# Mutating a minibinder against a DjlA domain protein

The target is the co-chaperone DjlA N-terminal domain-containing protein from Planctomycetota.

Target sequence: MADFPEPADERGDSAESCSDVPDGAAVFPLIPDELGIHPLLLAVIHAVVFFDGSDVEVINDAAANEALNYFATYLQRLRGPDLMRIREDMDCLIAFGKQEGWPKEEMQFLQGFLKEFGVGQGKVQQDVL

Starting binder sequence: NIMNKEELEEFVKKRLKKYNIIEKMLEEEIEEFIKEAERKGMDPEEYKKILKALRKELKLFRKEKMKFRIHAQQYRRILEELEQ

Predicted structure:
């Protein structure tokens, strides 16, 4: 997974999203309701950013990696219309981030998210080995 | 070249064994650094800087191990679907 930039204390001007974030914690920006992105997808993305991007003083990295493996287990069950919805919502989120001028690291994280978690069908040998 | 189930699990087992050996070596490197820094009375700022770098190296290696586990799981699911 790509390194994630620091939370939006430089970029977020929303009073609702920037308060008491502990030092070293990675927090994904709050996404506007009108984008219609699946709320469970947003919850998972926020959790992934927190587990993967936070300093080891905030979250034990071995424990975080085990949690992320379980996220991957469940995300890989996405099929059919559910998978199509998630792909559409990820595209919408990526377009929004481009419009907002999000940092390269954040954009790389979003663009690689489904592939890094093994979501969908792909070339198995080249991707794994 | 597509592995069958038995070939995949043997490959995964061997690769995870190698990851685990290296991970343990990195963990031991941190433990030895801490012992040596304490014995020598290392400057606190130098100590913090080196320890942070060592822990970051271990974190990055654990992330590579995690990525391998995730994609091995994806491979398993694809093989199961091909057998249907």
């Amino acid at each position: 997974m790509a390194d994630f930039p620091e939370p939006a204390d430089e970029r977020g001007d929303s009073a609702e999203s920037c308060s008491d974030v502990p030092d070293g914690a990675a927090v994904f920006p709050l996404i506007p309701d009108e984008l219609g992105i699946h709320p469970l997808l947003l919850a998972v993305i926020h959790a992934v950013v927190f587990f993967d991007g936070s300093d080891v003083e905030v979250i034990n990295d071995a424990a975080a990696n085990e949690a992320l493996n379980y996220f991957a287990t469940y995300l890989q069950r996405l099929r059919g219309p559910d998978l199509m919805r998630i792909r559409e919502d990820m595209d919408c989120l990526i377009a929004f981030g481009k419009q907002e001028g999000w940092p390269k690291e954040e954009m790389q994280f979003l663009q690689g998210f489904l592939k890094e978690f093994g979501v969908g069908q792909g070339k198995v040998q080249q991707d794994v080995l | 070249n597509i592995m069958n189930k038995e070939e995949l699990e043997e490959f995964v087992k061997k690769r995870l064994k190698k990851y685990n050996i290296i991970e343990k070596m990195l963990e031991e490197e941190i433990e030895e650094f801490i012992k040596e820094a304490e014995r020598k009375g290392m400057d606190p700022e130098e100590y913090k800087k080196i320890l942070k770098a060592l822990r970051k190296e271990l974190k990055l290696f654990r992330k590579e191990k995690m990525k391998f586990r995730i994609h091995a799981q994806q491979y398993r699911r694809i093989l199961e679907e091909l057998e249907q």

All structures and binding outcomes described here were predicted by computation, and none was measured.

## Design 1: K59N

In the starting binder, which served as the first parent, K59 on helix 2 hydrogen-bonded to the backbone of target D52 and S54 and lay against V56 and D61. With asparagine there, predicted binding was weaker. The model could not place this binder reliably, but asparagine was probably too short to reach the same backbone groups.

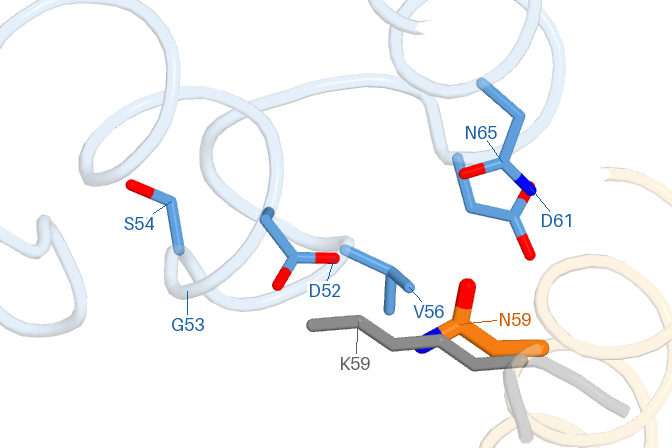
K59N, with the old side chain in gray, the new one in orange, and target residues including D52, S54, V56 and D61 in blue. In every panel, a dashed line is a polar contact in that particular model; the description keeps to bonds found in a majority of the models.

## Design 2: M3Q/M66F/Q74Y

Binder M3, in the N-terminal loop, grazed target L129. On helix 2, M66 rested against target N65 and L68, while Q74 touched target G118 and hydrogen-bonded through its backbone to Q76. The result was a large predicted loss. No dependable pose emerged; the aromatic rings may have crowded the interface, but no single mutation could be blamed.

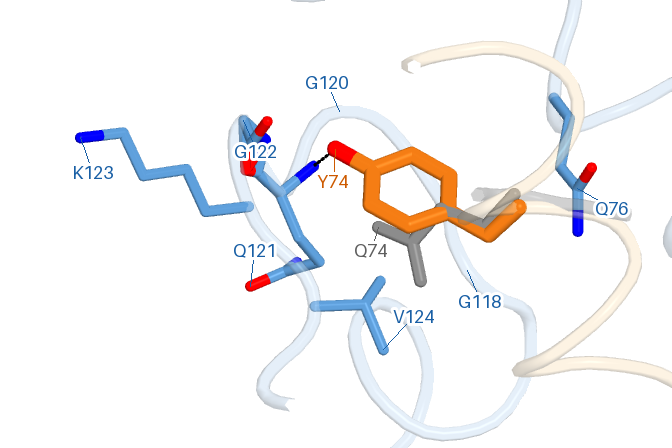
Q74Y, shown with target Q76, G118 and the stretch from G120 to V124.

## Design 3: K49I

K49, on the binder's helix 2, had no consistent contact with the target. Isoleucine left predicted affinity about the same. It made no lasting contact either, which likely explains the tolerance.

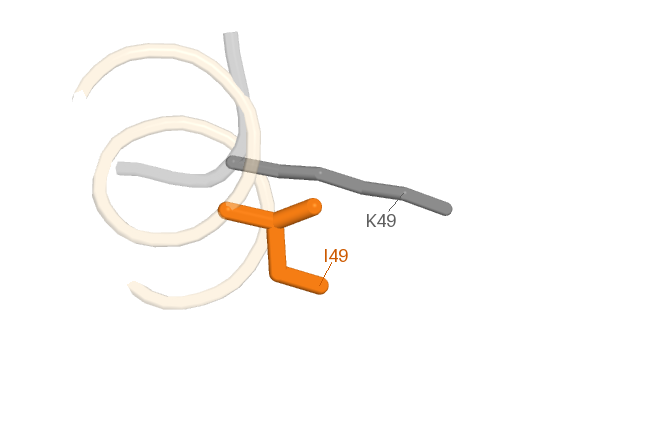
K49I, with no target residue near enough to be drawn.

## Design 4: M3F/L58I/R62M

Binder M3 and L58 lightly touched target L129 and D61, respectively. R62, on helix 2, formed a salt bridge with target D61, leaned on A62 and hydrogen-bonded through its backbone to N65. This design was expected to be a weaker binder. F3 and I58 made no stable contact, and M62 lay against target D61 and A62 without the polar bonds. Losing the salt bridge was a plausible cause, though R62M was never tested alone.

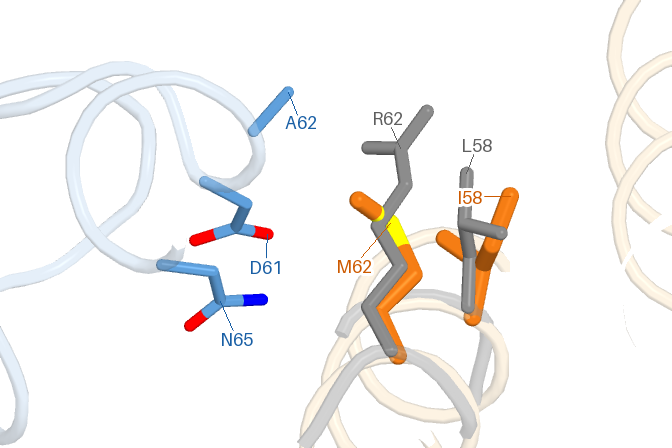
R62M and L58I, shown with target D61, A62 and N65.

## Design 5: E81W

Near the end of helix 2, binder E81 formed a salt bridge with target R79. Predicted binding hardly changed with tryptophan, which only brushed target R79 and Q121. This peripheral charge pair apparently contributed little.

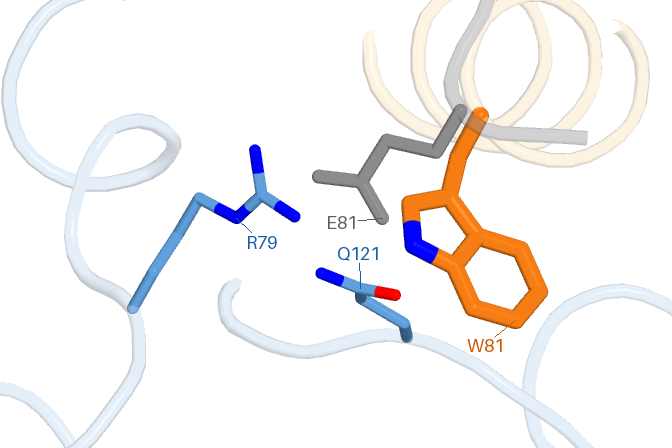
E81W, shown with target R79 and Q121.

## Design 6: K67I

Binder K67, on helix 2, touched target M1 and paired with the charge of E116. By the model, the isoleucine variant was about as likely to bind as the parent. I67 still rested on target E116, and a salt bridge appeared between binder K52 and target D55, perhaps offsetting the one lost.

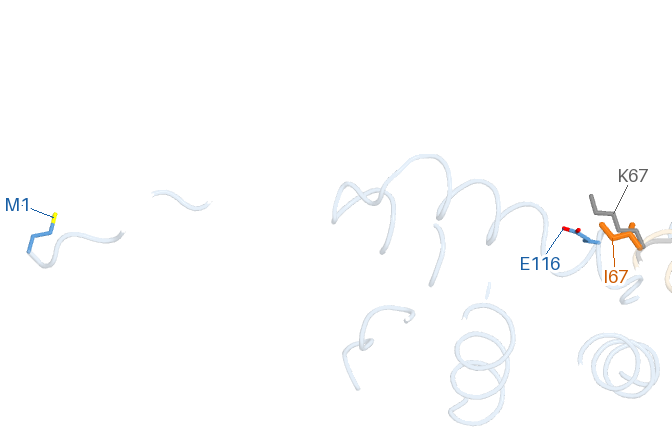
K67I, shown with target M1 and E116.

## Design 7: I21A

I21 sat on the binder's helix 1 and made no regular contact with the target. With alanine, predicted affinity increased, and this design became the parent. A21 did not engage the target either, so the contacts did not explain the gain. A shift in how the binder's helices settled together is one possibility.

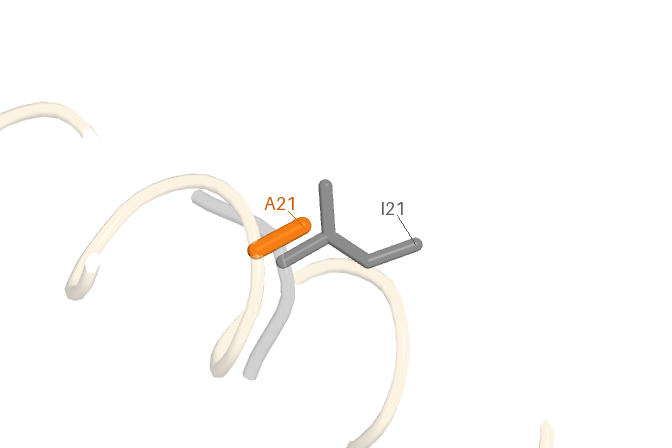
I21A, with no target residue within drawing distance.

## Design 8: I78F

In the new parent, I78 on helix 2 skimmed target G122 and Q125. Phenylalanine brought no clear predicted gain or loss. The ring only grazed target K123, suggesting that this loop offered it no pocket to fill.

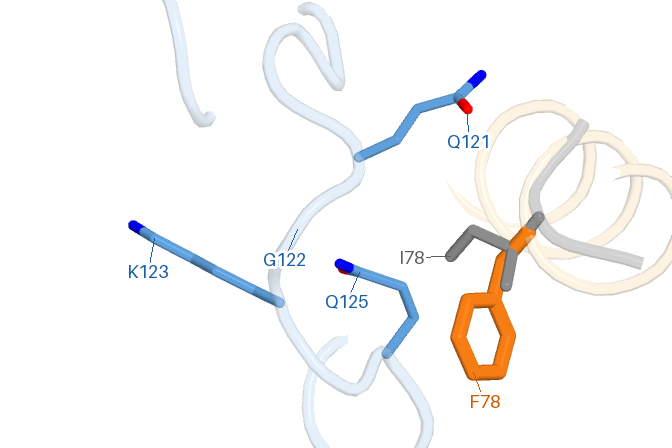
I78F, shown with target Q121, G122, K123 and Q125.

## Design 9: R69K

Binder R69, on helix 2, formed a salt bridge with target E66. Predicted affinity stayed roughly level with lysine. K69 made only glancing contact with target E66 and N69, so either the bridge mattered little or a nearby positive charge was enough.

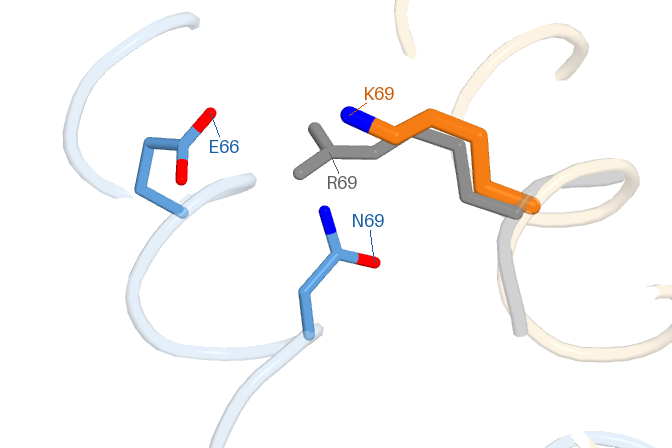
R69K, shown with target E66 and N69.

## Design 10: K63Y

K63, on the binder's helix 2, lay against target M1 and D52 and formed a salt bridge with the latter. The tyrosine variant was less likely to bind, by the model. Y63 still touched target D52 and hydrogen-bonded to E116, while binder Q74 lost its bond to the backbone of target G118. The new hydrogen bond seemed a poor substitute for the charge pair.

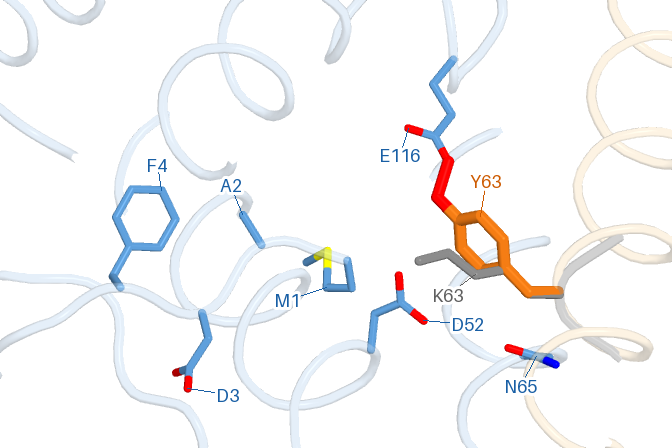
K63Y, shown with target residues including M1, D52, N65 and E116.

## Design 11: E57K

Binder E57 lay on helix 2 without a steady partner on the target. Reversing its charge made little difference to predicted binding. K57 also stayed out of the interface, where its charge presumably mattered little.

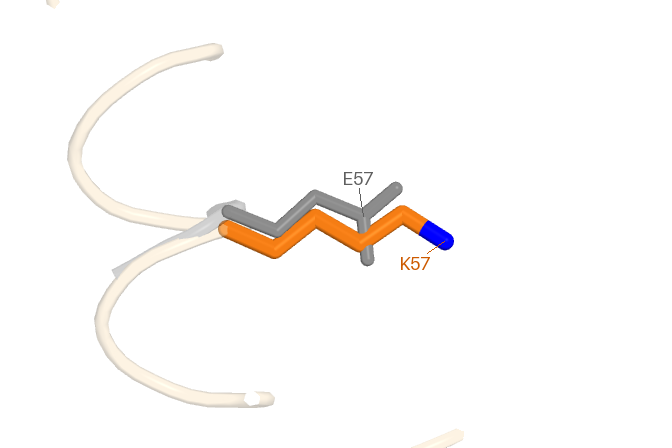
E57K on the binder, with no target residue close enough to appear.

## Design 12: K63L

Leucine replaced binder K63, which touched target M1 and formed the salt bridge with D52. Predicted binding was much weaker. L63 only brushed target D52 and N65. Together with K63Y, this suggested that the position needed a positive charge able to reach target D52, which neither neutral side chain supplied.

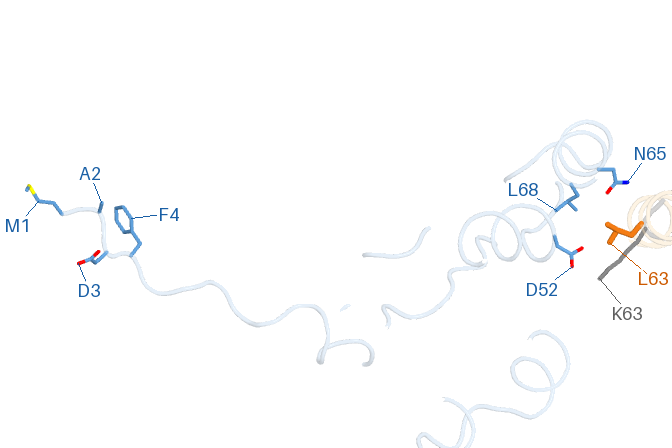
K63L, shown with target residues including M1, D52, N65 and L68.

## Design 13: R15M/H71M/Q74R

Binder R15, on helix 1, grazed target L129. On helix 2, H71 hydrogen-bonded to the backbone of target K115 and touched V128, while Q74 had hydrogen bonds with target Q76, G118 and Q125. Predicted affinity decreased sharply.

M15 and M71 had no stable target contacts, and R74 merely rested on target G118. Binder K67 and I70 also lost their bonds to target E116 and Q76, respectively. The broad loss of polar contacts probably hurt, but the mutations' shares could not be separated.

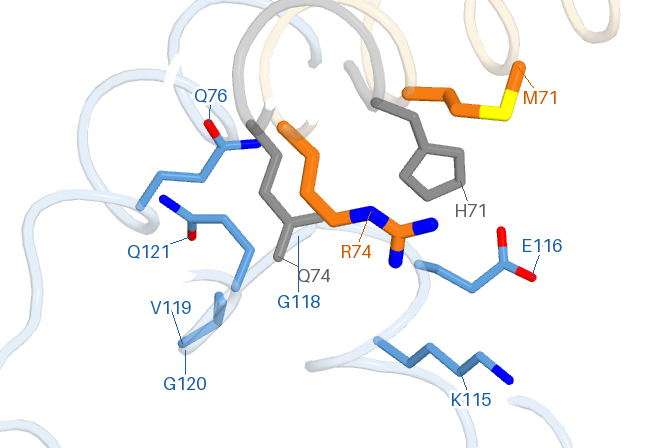
Q74R and H71M, shown with target residues including Q76, K115, E116 and G118.

## Design 14: Q74L

Binder Q74, with its hydrogen bonds to target Q76, Q125 and the backbone of G118, was here mutated alone. The outcome was a predicted loss. L74 lay against target Q121 without those bonds, and binder H71 lost its bond to the backbone of target K115. A nonpolar side chain probably suited this glycine-rich loop poorly, since it could not pair with exposed backbone groups.

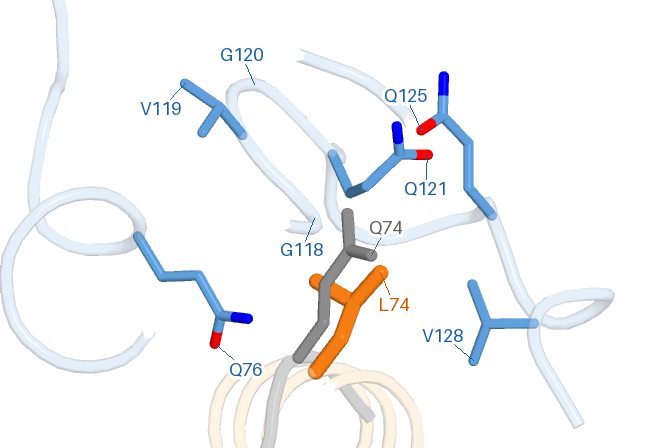
Q74L, shown with target residues including Q76, G118, Q121 and Q125.

## Design 15: M66L

Binder M66, midway along the binding face of helix 2, touched target M1, N65 and L68. With leucine, the design was expected to be a much stronger binder, and it became the parent, carrying I21A/M66L.

L66 nestled against target N65, L68 and N69, and binder R69 also gained contact with N69. The branched, less flexible leucine may have fitted this target helix more snugly. The gain came even though binder K67 lost its salt bridge to target E116, and binder Q74 its hydrogen bond to target G118.

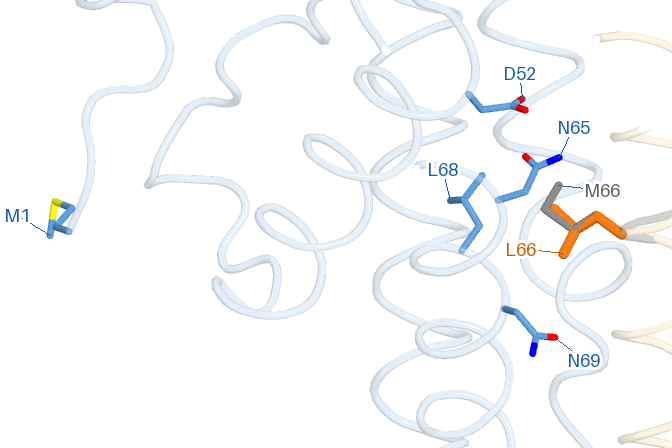
M66L, shown with target M1, D52, N65, L68 and N69.

## Design 16: K52Y/K63L/L66K

Along helix 2, binder K52 skimmed target E57, K63 paired with target D52, and L66 sat against target N65, L68 and N69. By the model, the triple mutant was far less likely to bind. It had no reliable pose from which to read contacts. K63L had already been costly alone, and a charge at the closely packed position 66 may have added to the damage.

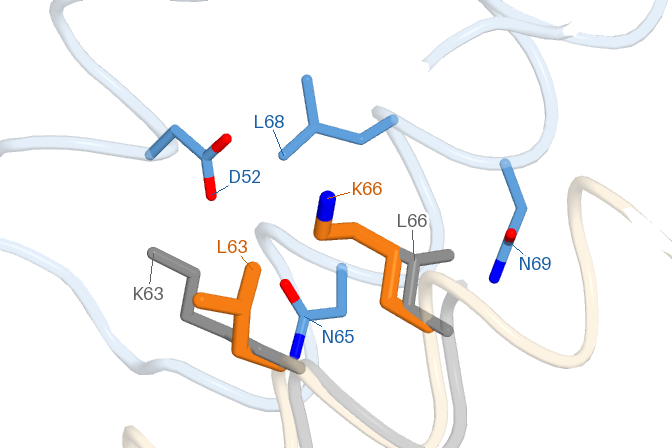
L66K and K63L, shown with target D52, N65, L68 and N69.

## Design 17: Q74K

In this parent, binder Q74 touched target G118 and hydrogen-bonded through its backbone to Q76. Lysine left predicted binding essentially unchanged, and the parent was kept. K74 retained only the contact with target G118. A long side chain with a polar tip seemed acceptable where leucine had not been.

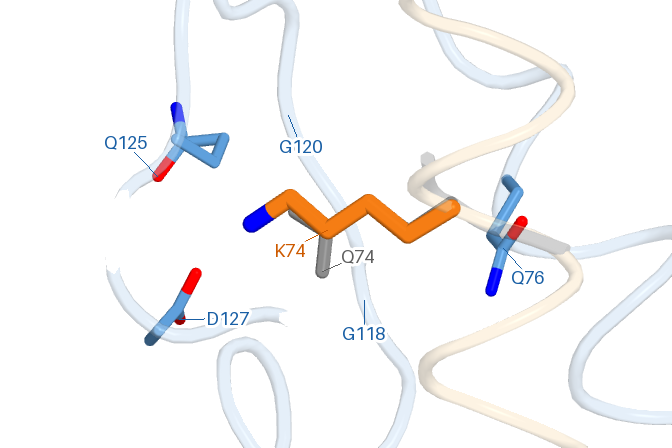
Q74K, shown with target Q76, G118, G120, Q125 and D127.

## Design 18: I78D

Binder I78, late in helix 2, now rested on target V124. Predicted affinity was about the same with aspartate, and the parent again stayed. D78 still touched target V124. As with I78F, the chemistry at this position appeared to matter little.

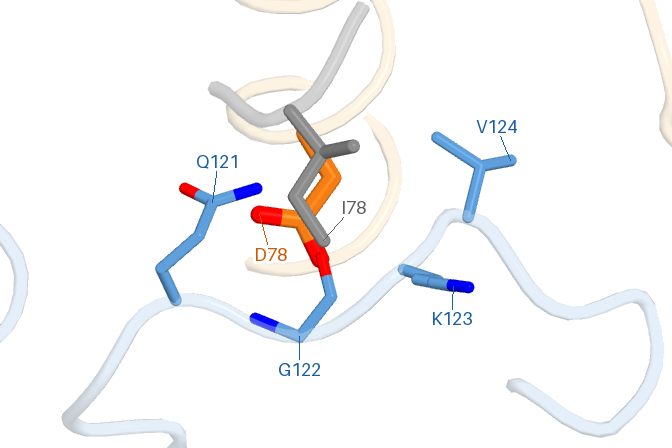
I78D, shown with target Q121, G122, K123 and V124.

## Design 19: K56I/Q74K/I78D

On helix 2, binder K56 had no consistent target contact, Q74 met target Q76 and G118, and I78 lay against target V124. Predicted binding was stronger, and all three mutations were kept.

I56 grazed target V56, and D78 grazed target G122. K74 preserved the contacts with target Q76 and G118 and added a hydrogen bond to the backbone of G120. Elsewhere, binder K52 gained a salt bridge with target D55, and binder Y75 met target Q126. Since Q74K and I78D had each been neutral alone, the gain may have come from K56I or from the combination; K56I was not tested separately.

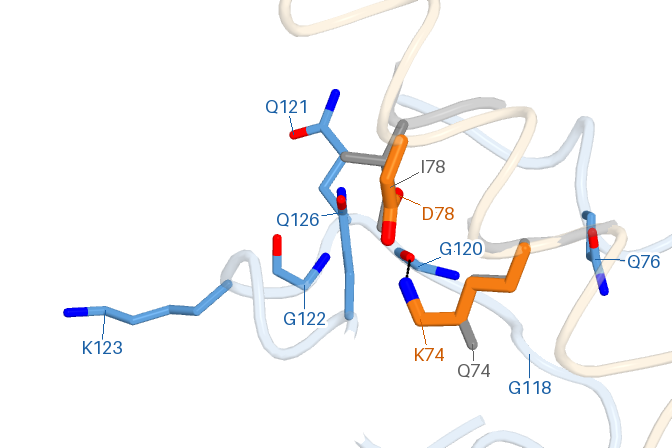
Q74K and I78D, shown with target residues including Q76, G118, G120 and G122.

## The final design: I21A/K56I/M66L/Q74K/I78D

Design 19 was the best overall, with a confidently modelled interface and much stronger predicted binding than the starting binder.

Final sequence: NIMNKEELEEFVKKRLKKYNAIEKMLEEEIEEFIKEAERKGMDPEEYKKILKALRIELKLFRKEKLKFRIHAQKYRRDLEELEQ

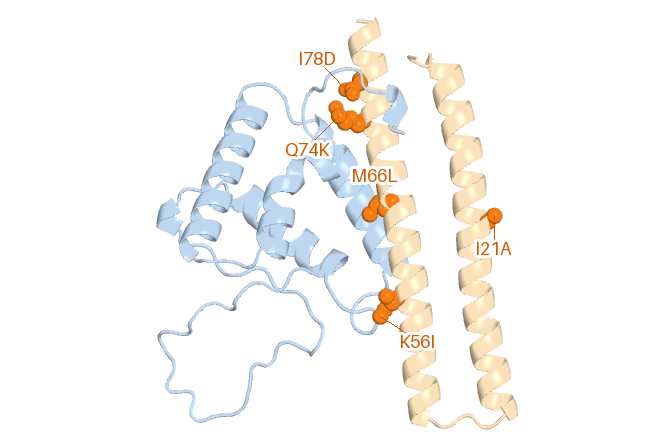
The whole final complex, with the target in pale blue, the binder in pale orange, and side chains that differ from the start as orange spheres.

## What this target wants from a binder

The predictions favored a long helix that set positive charges against the target's acidic patch. Single mutations supported lysine at binder position 59, reaching the backbone of target D52 and S54, and at 63, pairing with target D52. Binder R62 paired with target D61, though the evidence for its importance came only from a combined mutant.

At the center, the model strongly preferred leucine to methionine at binder position 66, against target N65, L68 and N69. Binder I70 covered target A72 and F117, and binder Y75 met target Q126 and L129, but neither was varied. Position 74 favored a long polar side chain, glutamine or lysine, beside the target loop around G118. Alanine at binder position 21 helped without a direct contact.

Binder positions 49, 57, 67, 69, 78 and 81 tolerated the substitutions tried, so not every salt bridge was essential. The predictions argued against asparagine at 59, neutral residues at 63 and leucine at 74. More tentatively, because these came only in combinations, they disfavored replacing R62 or H71 with methionine, placing phenylalanine or lysine at 66, and placing tyrosine or arginine at 74.